Q: The target is 2-iminobutanoate/2-iminopropanoate deaminase: MSSIIRKVISTSKAPAAIGAYSQAVLVDRTIYVSGQIGMDPSSGQLVPGGVAEEAKQALKNLGEILKAAGCDFTNVVKTTVLLADINDFGTVNEIYKTWKSN

The starting minibinder is: SEVLIEGSETAPLGGVNGDAYAKEVMELVRDGDVNTFSETVKFYDKDDNKVATATAVVSVNDKGEATVDYAKLDAKNVKDVLVIYLVVDLPASS

Structure prediction before any mutation:
């Protein structure tokens, strides 16, 4: 059994990882990007304006992590979105579409 | 891309000086040709009460196909929690 080789990906333009956590890890040809919330990386606070503004900031954070990994949203094969209020899905989905390449 | 959605109606989160605290547990497991990534994030309010837990478990096979084995946001008294996870498949070099 061979050891798993992990490459840690980080950027100062997304909220910093705390402790032993990573913003993203590369294993084989796959990048696992840790869950991002609508936190402003400079202030360390959730952005105001509710789930719509949180989604925009979360996607911005994800974009910076992908950029640090040398890729972008066109390389994404799976997106998982967790919502405290399921009624927000439509709003979040429309915002997400603006980040994916056509 | 696939989207998995779960939600609840709750009060907004706060942490020290108004921000949520995150404590992440990340684990990577390989079983044969399948890699499984697990992450749990715990959110706390300004009084250090745990108010939400987000968990995601994703498996990726040697063909780059991703399966969400488990994903759940367990939120109490929080309304605006949104967590987004990504899996990226990098182009193979020729």
């Amino acid at each position: 059994m061979s050891s798993i080789i992990r490459k840690v990906i980080s950027t100062s333009k997304a909220p910093a990882a705390i402790g032993a956590y990573s913003q993203a890890v590369l294993v084989d040809r796959t990048i696992y990007v840790s869950g991002q919330i609508g936190m402003d990386p400079s202030s360390g606070q959730l952005v105001p304006g509710g789930v719509a503004e949180e989604a925009k900031q979360a996607l911005k954070n994800l974009g910076e992590i992908l950029k640090a990994a040398g890729c972008d949203f066109t390389n994404v094969v799976k997106t998982t979105v967790l919502l405290a209020d399921i009624n927000d899905f439509g709003t979040v989905n429309e915002i997400y579409k603006t980040w994916k390449s056509n | 891309s696939e989207v998995l959605i779960e939600g609840s109606e709750t009060a907004p989160l706060g942490g020290v000086n108004g921000d949520a605290y995150a404590k992440e547990v990340m684990e990577l497991v390989r079983d044969g040709d399948v890699n499984t990534f697990s992450e749990t994030v715990k959110f706390y309010d300004k009084d250090d009460n745990k108010v939400a837990t987000a968990t995601a478990v994703v498996s990726v096979n040697d063909k780059g196909e991703a399966t969400v084995d488990y994903a759940k946001l367990d939120a109490k008294n929080v309304k605006d929690v949104l967590v987004i996870y990504l899996v990226v498949d990098l182009p193979a070099s020729s």

A: All structures and outcomes here are computed predictions, with no experimental check.

Q: Binder A22, in strand 2, has no steady target contact. Is A22T affinity-enhancing, affinity-reducing or neutral?

A: Affinity-reducing, by prediction, so the starting design remains the template, the best design so far. Threonine makes no steady contact either, leaving the loss unexplained.

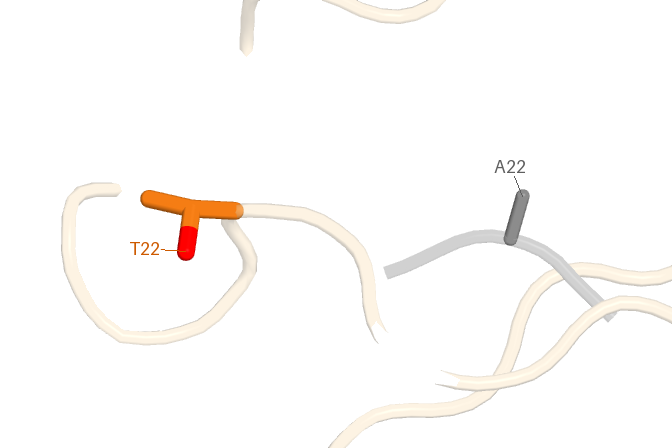
A22T is shown with the old binder overlaid on the new pose, old side chain gray and new orange; target residues, otherwise blue, are too distant to draw. Dashes in these pictures mark polar contacts in a single prediction; a bond that most other predictions lack is treated as absent in the text.

Q: Its neighbor K23 also lacks a steady contact. Would you expect K23V to help the binder engage the target?

A: No, predicted engagement seems unaffected, and the template stays. Valine finds no lasting partner, which probably explains why losing the charge matters little.

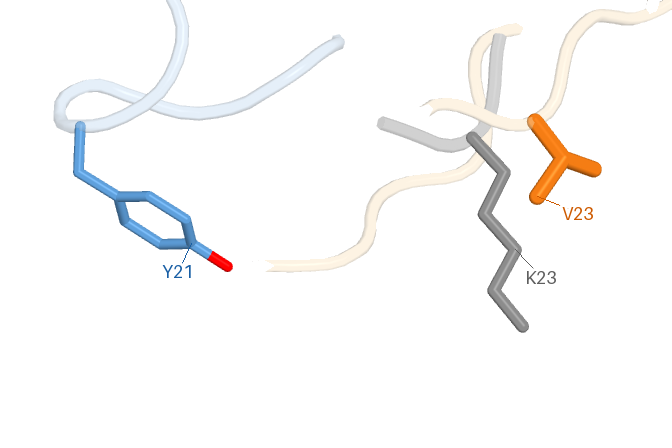
K23V is shown with target Y21.

Q: Binder V3 grazes target T79, and binder F37 rests on target Y32. Does V3Y with F37Y give the target a stronger partner than the template?

A: No, a much weaker one is predicted, and both edits are dropped. Binder Y3 has no steady contact, while Y37 still meets target Y32. Bulk at position 3 or a poorly accommodated hydroxyl at 37 could be responsible.

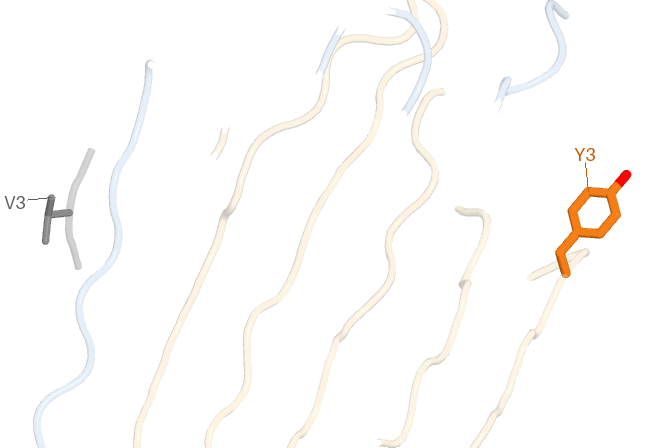
V3Y is shown with the old binder overlaid on the new pose and no target residue near enough to draw.

Q: In strand 6, binder L86 pairs backbones with target V33 and packs against V33, L62, L66, V76 and T79. How would you classify L86V together with V3W, at the position grazing target T79?

A: As sharply affinity-reducing in the prediction, so neither is kept. The mutant cannot be placed reliably on the target, leaving no contacts to interpret and no way to apportion blame.

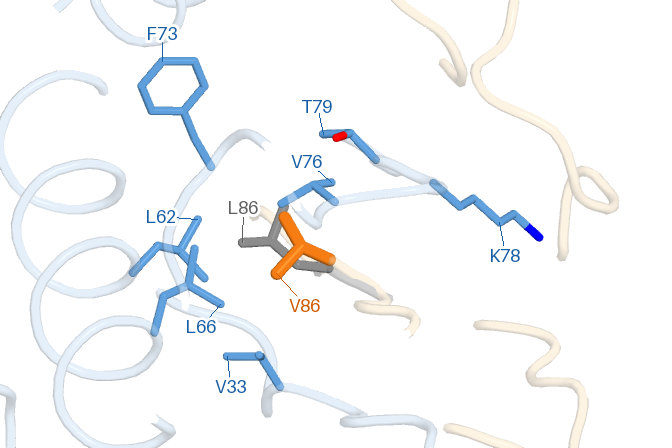
L86V is shown with target V33, L62, L66, F73, V76, K78 and T79.

Q: Binder Y85 lies against target G35, T80 and L82, with a backbone hydrogen bond to T80. Should Y85F help engagement?

A: No, modelled engagement is about the same, and the template keeps tyrosine. Phenylalanine preserves those contacts, suggesting that the hydroxyl is dispensable. Gains elsewhere, including a hydrogen bond from binder N35 to target Y32, bring no clear benefit.

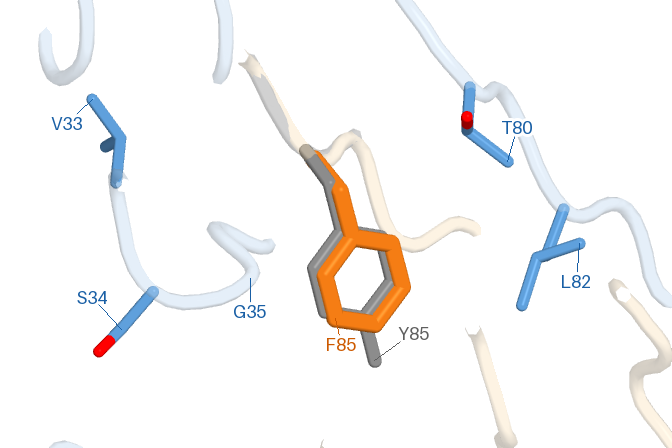
Y85F is shown with target V33, S34, G35, T80 and L82.

Q: Binder E24, in strand 2, only brushes target Y21, S22 and S34. Does E24R make a stronger partner?

A: Yes, a far stronger one is predicted, and it becomes the template. Arginine packs against target Y21 and hydrogen-bonds to the backbone of G35. Its long side chain probably suits the aromatic ring while donating a bond that glutamate cannot. Elsewhere, binder L4 gains target V27 and binder E9 gains target I18, though binder Y85 loses its packing on target T80.

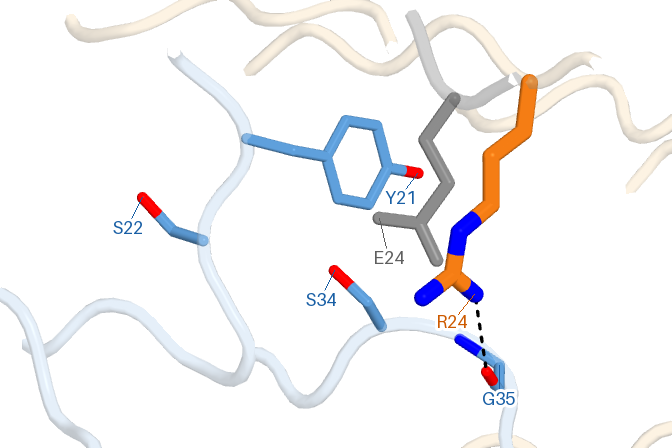
E24R is shown with target Y21, S22, S34 and G35.

Q: Binder P12, in strand 1, skims target I18, M39 and G44. Does P12M enhance affinity, reduce it or leave it alone?

A: It reduces predicted affinity and is discarded. Methionine only skims target M39 and G44, and binder L13 loses its backbone hydrogen bond to target L46. Proline's rigidity may hold that neighbor in place.

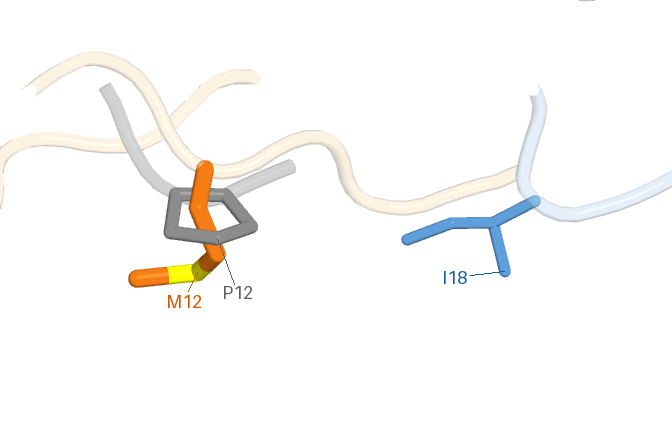
P12M is shown with target I18.

Q: Binder E2 lightly touches target R6, while binder V87 packs and pairs backbones with target V77 and K78. Would you expect E2H with V87I to help?

A: No, computed engagement seems unaffected, so the template stands. Binder H2 grazes target I4, and binder I87 keeps valine's contacts while adding target Y32. Binder P91 loses a hydrogen bond to target R29, so gains and losses may cancel.

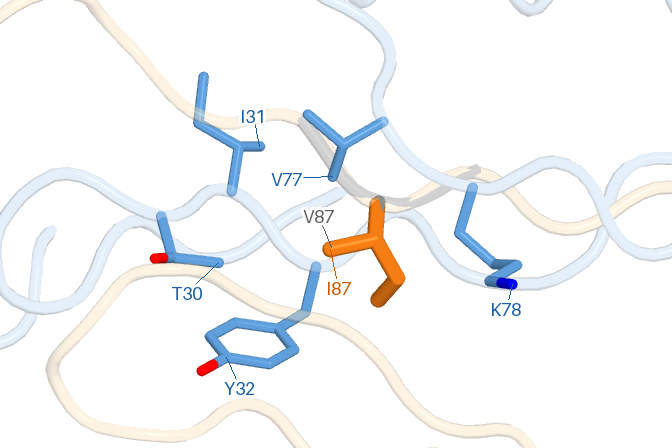
V87I is shown with target T30, I31, Y32, V77 and K78.

Q: Binder A75 sits on target A84, and binder L86 now packs among target V33, L62, L66, F73, V76 and T79. Does A75L with L86M give a stronger partner?

A: No, the predicted partner is far weaker, and neither edit carries forward. Binder L75 still meets target A84, but binder M86 loses target L66, and binder V87 stops packing against target K78. Either leucine's added bulk or methionine's different shape might disturb the fit.

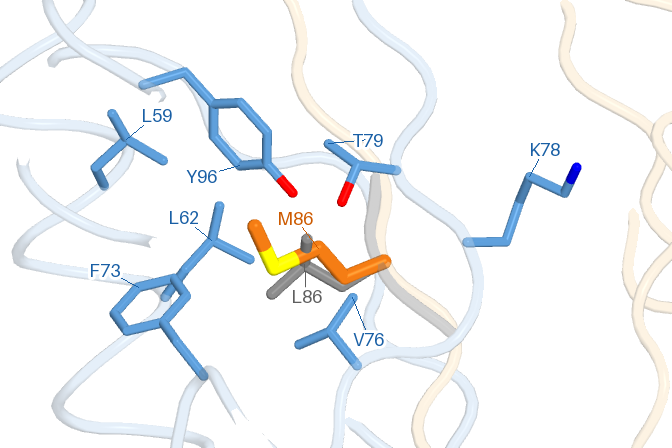
L86M is shown with target L59, L62, F73, V76, K78, T79 and Y96.

Q: Binder A56, in strand 4, makes no lasting target contact. How does A56Y classify?

A: As neutral for predicted affinity, so alanine stays. Tyrosine reaches target T80, while binder L4 picks up target R6 and binder I84 picks up target A58. Extra contact alone appears insufficient.

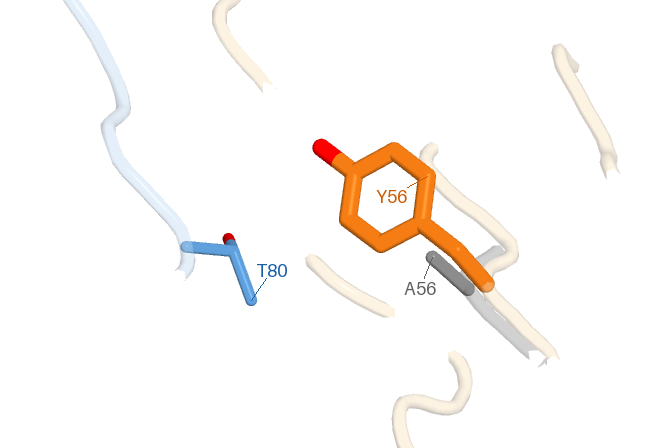
A56Y is shown with target T80.

Q: Binder A66, in strand 5, leans on target K78. Should A66V help the binder engage?

A: No, engagement looks unchanged in the model, and the edit is left out. Valine meets the same lysine, and binder L90 gains target L26. The larger side chain finds no new partner, perhaps explaining the tie.

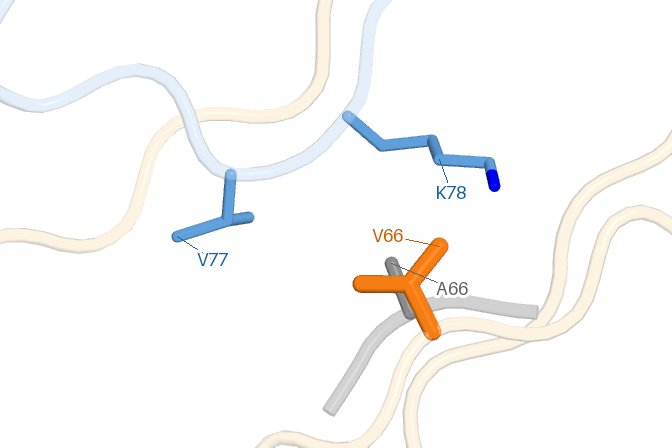
A66V is shown with target V77 and K78.

Q: Binder L86 occupies the largely hydrophobic patch around target V33, L62 and L66. Binder D89 touches target V77 and pairs backbones with N75. Does L86A with D89R offer a stronger partner?

A: Yes, a stronger one by prediction, and this mutant becomes the template. Alanine keeps the backbone bond to target V33 but packs only against V33 and L62. Arginine keeps the bond to target N75, hydrogen-bonds to T30 and lies against R29 despite their like charges. Binder V88 now reaches target L66, and binder I84 trades target L62 for A58. The strand may settle differently, but neither edit can be credited alone.

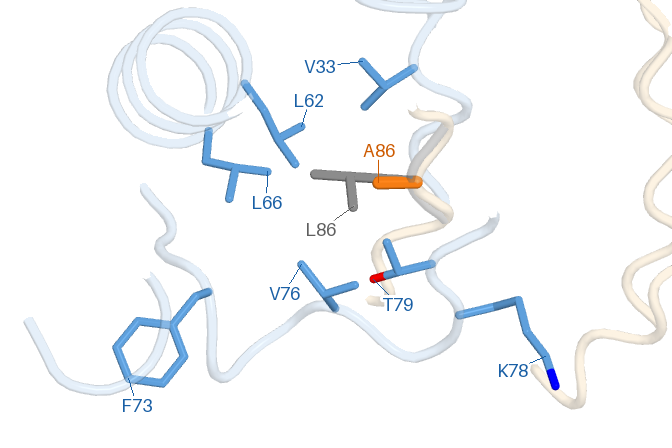
L86A is shown with target V33, L62, L66, F73, V76, K78 and T79.

Q: Binder R24 now packs against target Y21 and hydrogen-bonds to both Y21 and the G35 backbone. Is R24E enhancing, reducing or neutral?

A: It reduces modelled affinity, so arginine stays. Glutamate holds no steady contact, binder E2 loses a salt bridge to target R6, and binder L13 lets go of target L46. The reversal supports the inference that arginine's reach and hydrogen bonding matter here.

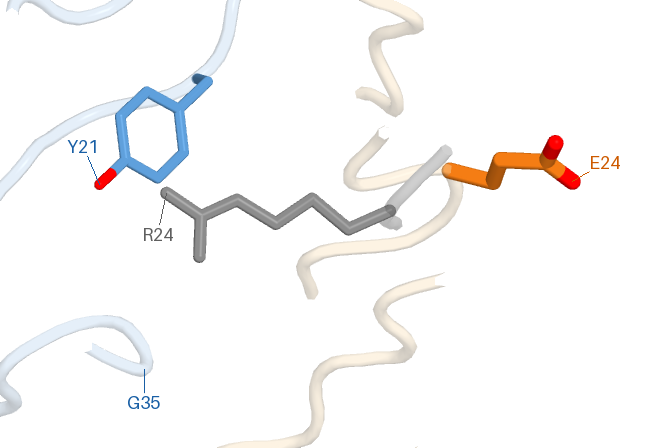
R24E is shown with target Y21 and G35.

Q: Binder R89 contacts target R29, T30 and N75. Would you expect R89M to help?

A: No, predicted engagement is about level, and the template is unchanged. Methionine retains the packing on target R29 and the backbone bond to N75. Losing the bond to target T30 may be offset by relief of charge repulsion, so a positive charge seems unnecessary.

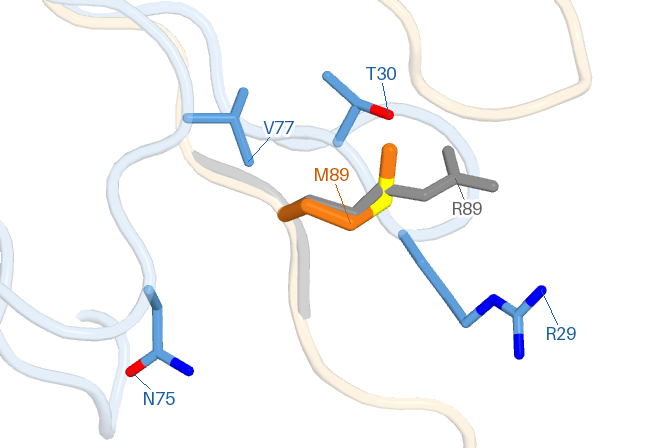
R89M is shown with target R29, T30, N75 and V77.

Q: Binder L90, in a loop, nestles against target L26, R29, I31 and C71, and its backbone bonds to R29. Does L90H make a stronger partner?

A: No, an equivalent one is predicted, so leucine remains. Histidine gives up target C71, keeps the rest and hydrogen-bonds to the backbone of target A69. Binder V88 takes up target C71, which may help compensate.

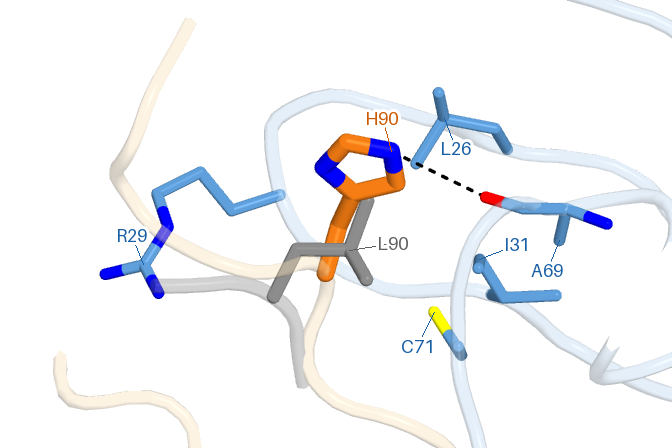
L90H is shown with target L26, R29, I31, A69 and C71.

Q: Binder A22 still has no steady target contact. How would you classify A22L?

A: As affinity-enhancing in the prediction, and it joins the template. Leucine only grazes target I37. Binder D80 is no longer close to the like-charged target E54, but binder E2 loses its salt bridge to target R6, and binder R30 loses target I4. A longer nonpolar side chain may suit this spot where threonine does not, though the contacts explain little.

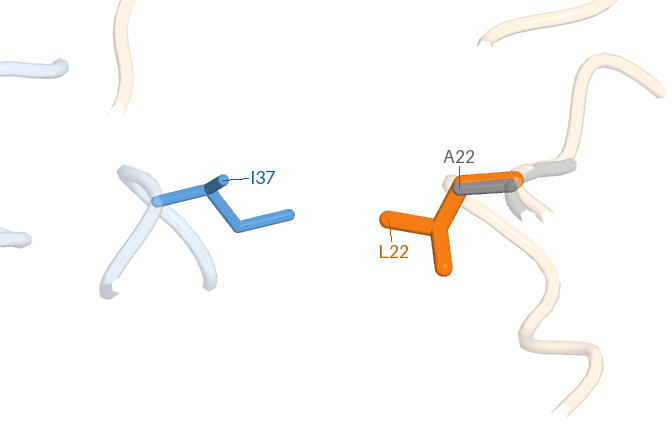
A22L is shown with target I37.

Q: Which design comes out best overall?

A: The one carrying A22L, E24R, L86A and D89R, predicted to be far better than the start, with a confidently modelled interface: SEVLIEGSETAPLGGVNGDAYLKRVMELVRDGDVNTFSETVKFYDKDDNKVATATAVVSVNDKGEATVDYAKLDAKNVKDVLVIYAVVRLPASS

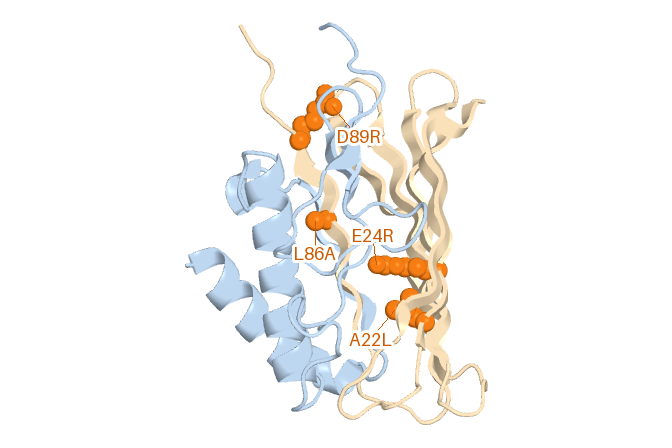
The whole final complex is shown with the target pale blue, the binder pale orange and side chains that differ from the start as orange spheres.

Q: What does this target want from a binder?

A: The predictions favor an extended binder segment, V81 through L90, whose backbone hydrogen-bonds to target residues including I31, V33, Q36, K78, T80 and L82. Nonpolar side chains at binder 82, 84, 86 and 88 meet the target's helices, while binder L28, F37 and V60 gather around target Y32.

The clearest side-chain preference is arginine at binder 24, reaching target Y21 and G35. On the binder, the predictions also favor leucine at 22, proline at 12, and alanine at 86 paired with arginine or methionine at 89. Position 85 accepts tyrosine or phenylalanine, and 90 accepts leucine or histidine, while the larger residues at 56 and 66 bring no clear gain.

They disfavor glutamate at binder 24, threonine at 22 and methionine at 12. The pairs V3Y with F37Y, V3W with L86V, and A75L with L86M carry the largest predicted penalties, although no single edit within them can be blamed.